An exposed leucine on a helix of the Telluribacter YciI family protein lay at the centre of this site, ringed by aromatic side chains of the starting nanobody. All structures and binding outcomes described here were predicted, with no affinity measurements behind them.

Target sequence: MLYVIHAYDYTDEQALQRRLEVRPQHLETVRQLKADGHFVIGGALLSPDDQMIGSMMVVDFADETSLRQWLDHDPYVQGRVWEKIDVKPFREAKV

Starting nanobody, numbered sequentially rather than by an antibody scheme: QVQLQESGGGLVQAGGSLRLSCAASGNISSNDFMGWYRQAPGKEREFVAAINKGGSTYYADSVKGRFTISRDNAKNTVYLQMNSLKPEDTAVYYCASEDGFYWGQGTQVTVSS

That leucine, L20, met binder residues F33, F47, A50 and Y58. The binder's Y37 and W103 rested against target P24, while its CDR3 backbone hydrogen-bonded to target R23 and R31.

## Step 1: Lysines in CDR3

E98→K with G100→K ranked worse than the starting design. The original residues had made the backbone hydrogen bonds to target R23 and R31. The mutant could not be placed reliably, so repulsion between the lysines and those arginines remained only a plausible explanation.

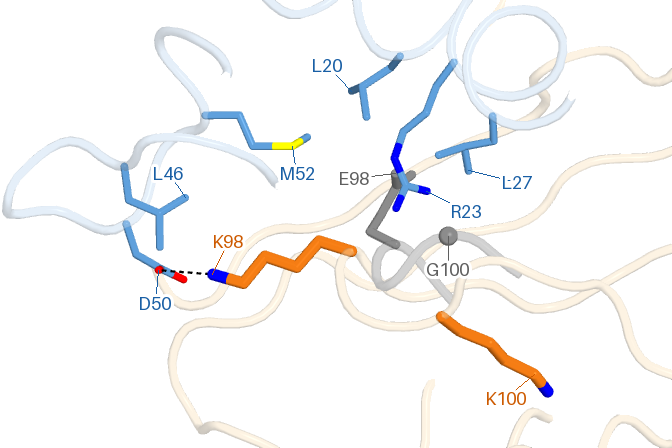
E98→K and G100→K near target R23, L27 and D50, with old side chains gray, new ones orange and target residues blue. Only one of the repeated predictions is pictured each time, with dashes for its possible hydrogen bonds; some don't hold up in repeat predictions, and the text doesn't count them.

## Step 2: Aromatic exchanges

Y58→W with F101→Y left predicted affinity about the same, and neither was kept. W58 still covered target L16 and L20 but lacked the tyrosine's hydrogen bond to Q51. The ring at binder position 101 moved from target R31 to L27.

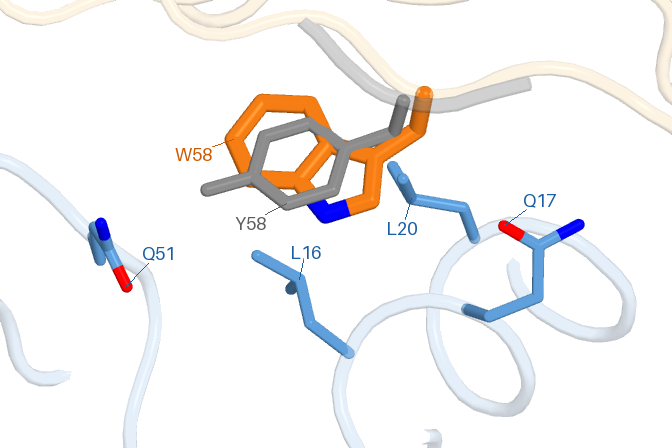
Y58→W beside target L16, Q17, L20 and Q51.

## Step 3: Positions 99 and 101

D99→S with F101→V was strongly favored by the calculation and became the current lead. D99 had made no stable contact, whereas S99 lay against target R23. V101 replaced the ring's contact with target R31 by a backbone hydrogen bond. Smaller side chains may have let CDR3 settle against the helix, though neither mutation was tested alone.

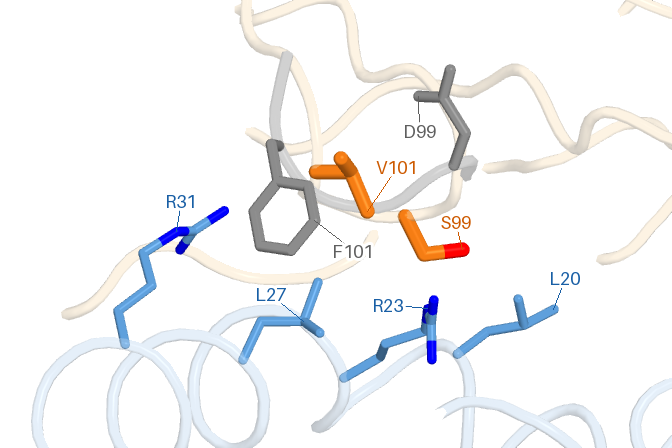
D99→S and F101→V near target R23, L27 and R31, with the old binder overlaid on the new pose.

## Step 4: Arginine and phenylalanine

Predicted binding was far weaker with S99→R and V101→F. R99 lost the serine's contact with target R23. F101 leaned on target R23 and L27, but the backbone bonds from binder positions 100 and 101 to R31 disappeared, suggesting that the bulkier pair unseated the loop.

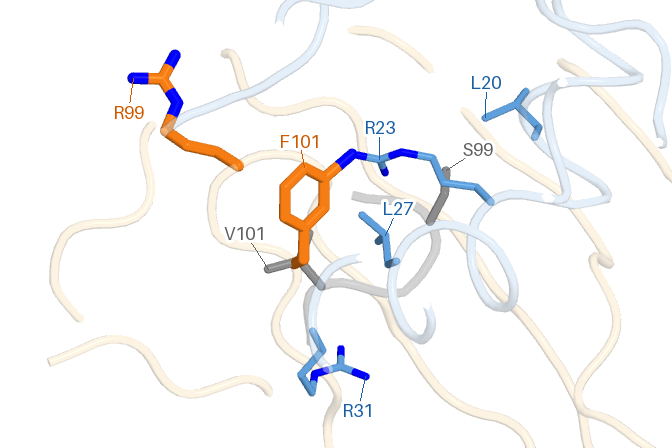
S99→R and V101→F among target L20, R23, L27 and R31.

## Step 5: Positions 59 and 99

Y59→S with S99→E ranked far worse than the current lead. Position 59 kept its backbone bond to target Q17, while E99 reached target L20 and M52 and formed a salt bridge with R23. These apparently useful contacts did not explain the decline.

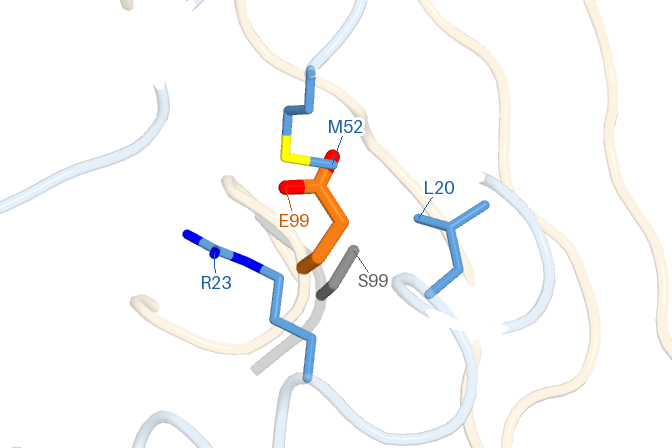
S99→E beside target L20, R23 and M52.

## Step 6: Isoleucine and proline

F33→I with V101→P was expected to reduce affinity sharply. F33 had spanned target L20 and M52, but isoleucine only grazed M52. The bonds from binder positions 100 and 101 to target R31 vanished, as did the contact between S99 and target R23. Proline, which restricts the backbone and has no amide hydrogen, may have distorted CDR3.

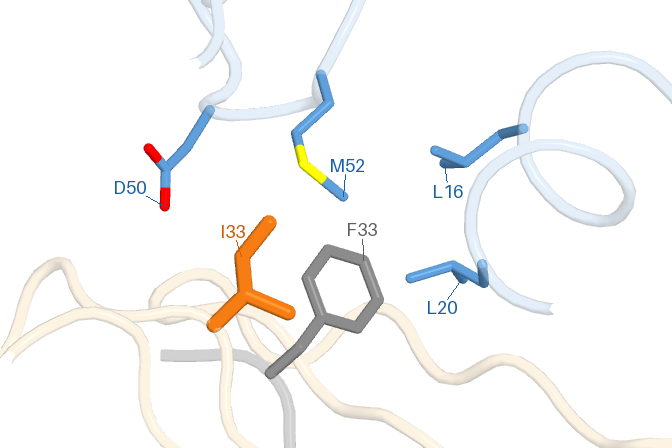
F33→I near target L16, L20, D50 and M52.

## Step 7: Positions 31 and 59

N31→Y with Y59→R made little difference to the ranking, so the current lead stayed. Neither residue at 31 engaged the target steadily. Position 59 bonded to target Q17 through its backbone, which probably explained why that bond survived a different side chain.

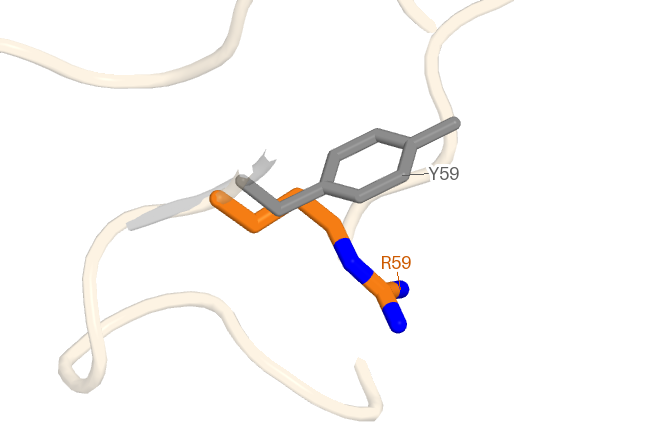
Y59→R, with no target residue near enough to draw.

## Step 8: Positions 33 and 100

The calculation disfavored F33→W with G100→S. The larger ring kept target L20 and M52 and added R23, but the binder shifted. The backbone bond at position 100 switched from target R31 to R23, and binder S99 lost its hold on R23. Either mutation could have driven the rearrangement.

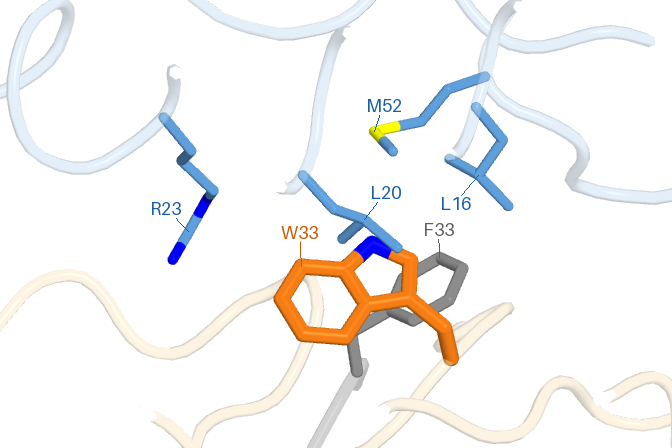
F33→W beside target L16, L20, R23 and M52.

## Step 9: Histidine and aspartate

Y58→H with V101→D lowered predicted affinity. The smaller, more polar histidine touched target L20 but no longer L16. D101 traded the backbone bond to target R31 for a salt bridge with R23, which apparently did not make up for the losses.

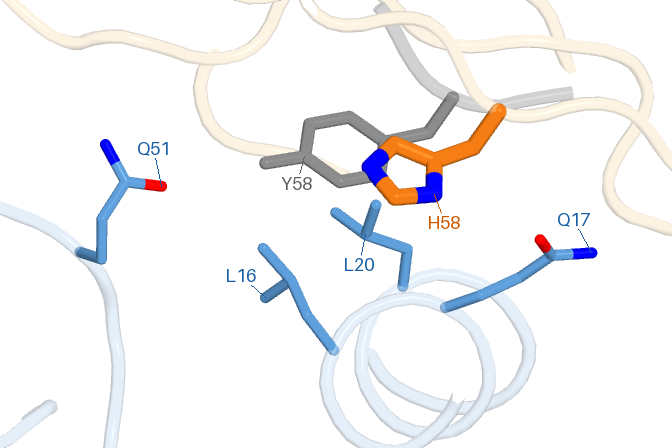
Y58→H near target L16, Q17, L20 and Q51.

## Step 10: Positions 31 and 99

N31→L with S99→V was strongly disfavored. Position 31 remained without a stable partner, while V99 touched target L20 and R23 and made a backbone bond to R23. The contacts offered no clear cause, although branching next to the backbone may have suited this loop poorly.

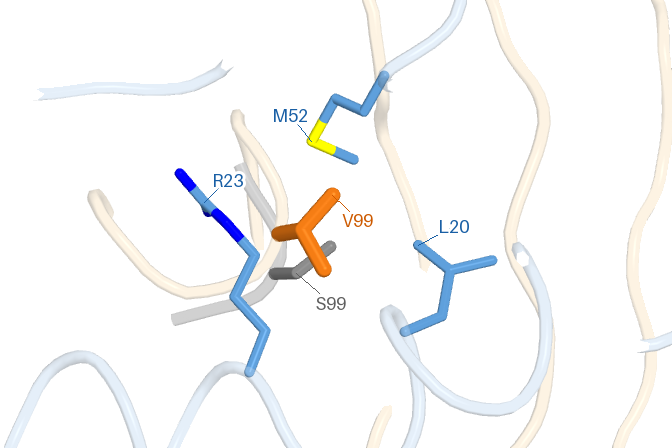
S99→V beside target L20, R23 and M52.

## Step 11: Positions 31 and 100

With N31→D and G100→S, predicted affinity was far lower. Neither new residue held a steady contact. The binder moved, bringing F33 to target L16 and E98 to target M52, but losing the bond from position 100 to R31 and the contact from S99 to R23. The resemblance to step 8 suggested that the loop depended on glycine's small size or flexibility.

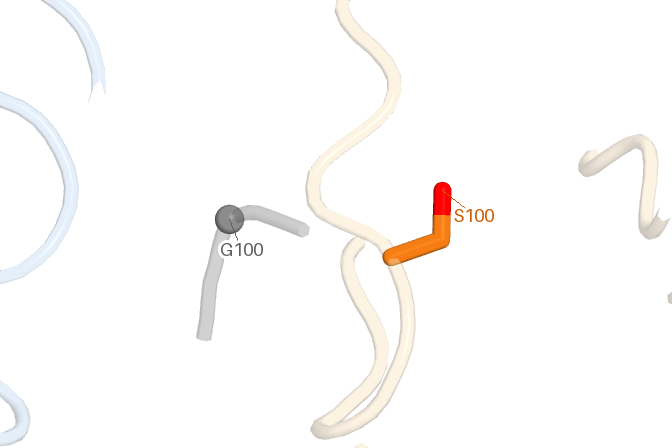
G100→S, with the old binder overlaid on the new pose and no target residue near enough to draw.

## Step 12: Glycine and valine

D32→G with Y58→V ranked better, and both were carried forward in the current lead. V58 retained target L16 and L20 and added Q17, while G32 brushed target D50. Binder S56 and D61 gained hydrogen bonds to target Q51 and Q17, respectively, and F33 slid from target L20 to L16. A compact hydrophobic residue may have allowed a closer approach, and removing an acid near D50 may have eased repulsion.

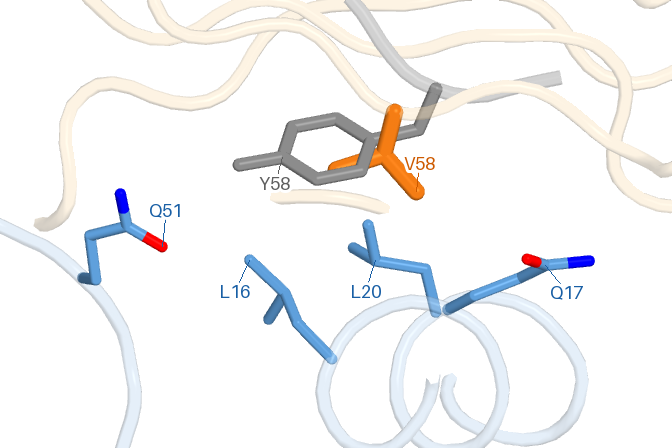
Y58→V among target L16, Q17, L20 and Q51.

## Step 13: Charges in CDR2

N52→D with V58→K made predicted binding much weaker. D52 gained a hydrogen bond to target Q51, but K58 kept only L20 of the valine's partners. Binder S56 lost its bond to Q51, and binder D61 and K64 lost theirs to target Q17. Lysine probably fitted the leucine patch poorly, and aspartate may have been unwelcome near target D49 and D50.

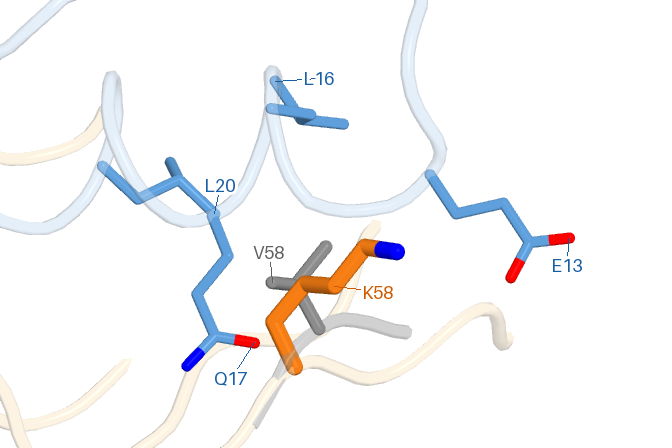
V58→K near target E13, L16, Q17 and L20.

## Step 14: Small polar residues in CDR1

S30→N with G32→S ranked level with the current lead and was not adopted. Position 30 had no lasting contact, and serine at 32 skimmed target D50 much as glycine had. Binder K64 lost its bond to target Q17 at no evident cost.

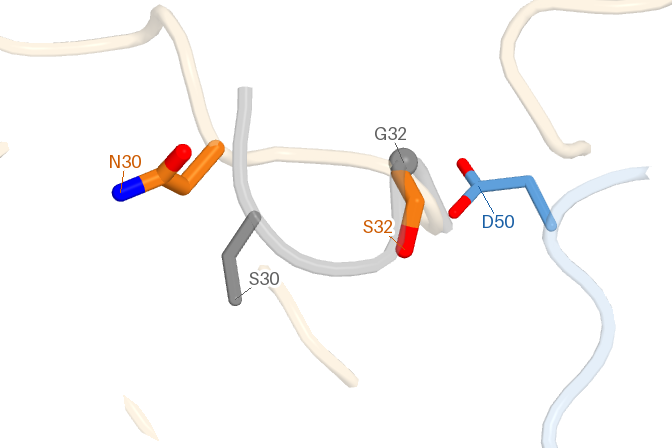
S30→N and G32→S with target D50.

## Step 15: Positions 31 and 54

N31→L with G54→R was expected to enhance affinity, and the pair joined the current lead. Where glycine had made no stable contact, R54 lay along target D49 and D50 and hydrogen-bonded to the P48 backbone. Binder K53 gained a backbone bond to D50, and F33 and A50 returned to target L20. L31 gave up a faint contact with D50, so a positive charge beside the acidic loop seemed the likelier contributor, though it was not isolated.

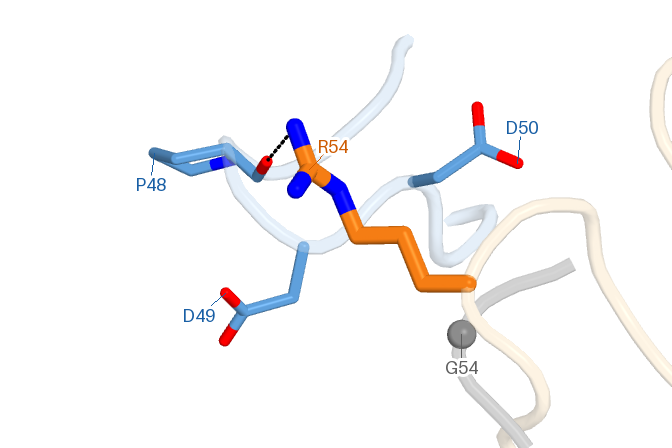
G54→R beside target P48, D49 and D50.

## Step 16: Positions 33 and 54

Predicted binding was essentially unchanged by F33→W with R54→P, and the current lead stood. P54 touched only target D50, binder K53 lost its contacts there, and E98 lost its bond to target R23. W33 left L20 but met target L16, Q51 and M52 and bonded to the D50 backbone, perhaps offsetting those losses.

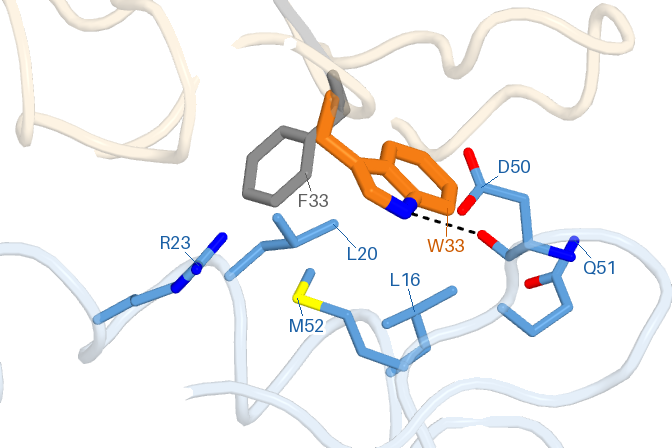
F33→W among target L16, L20, D50, Q51 and M52.

## The resulting design

The best design came from step 15 and ranked far better than the start. It carried N31→L, D32→G, G54→R, Y58→V, D99→S and F101→V.

Final sequence: QVQLQESGGGLVQAGGSLRLSCAASGNISSLGFMGWYRQAPGKEREFVAAINKRGSTVYADSVKGRFTISRDNAKNTVYLQMNSLKPEDTAVYYCASESGVYWGQGTQVTVSS

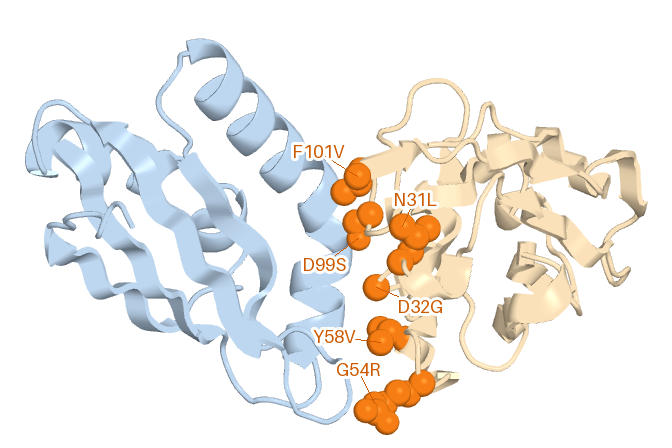
The final complex, with the target pale blue, the binder pale orange and side chains that differ from the start as orange spheres.

## What this target wanted

The predictions favored hydrophobic cover for target L16, L20 and M52, supplied by binder F33, F47, A50 and a compact V58, with Y37 and W103 against target P24. Along the target's acidic loop they favored polar or basic residues, namely binder N52, K53, R54 and S56. In CDR3 they favored a small serine at 99, glycine at 100 and valine at 101, with the backbone at 98 and 100 bonding to target R23 and R31.

Changes to avoid, all judged from paired mutations, included larger residues at 99 or 100, proline or aspartate at 101, and histidine or lysine at 58. Both designs that added a salt bridge to target R23 ranked worse, suggesting that the fit of CDR3 mattered more than charge pairing there.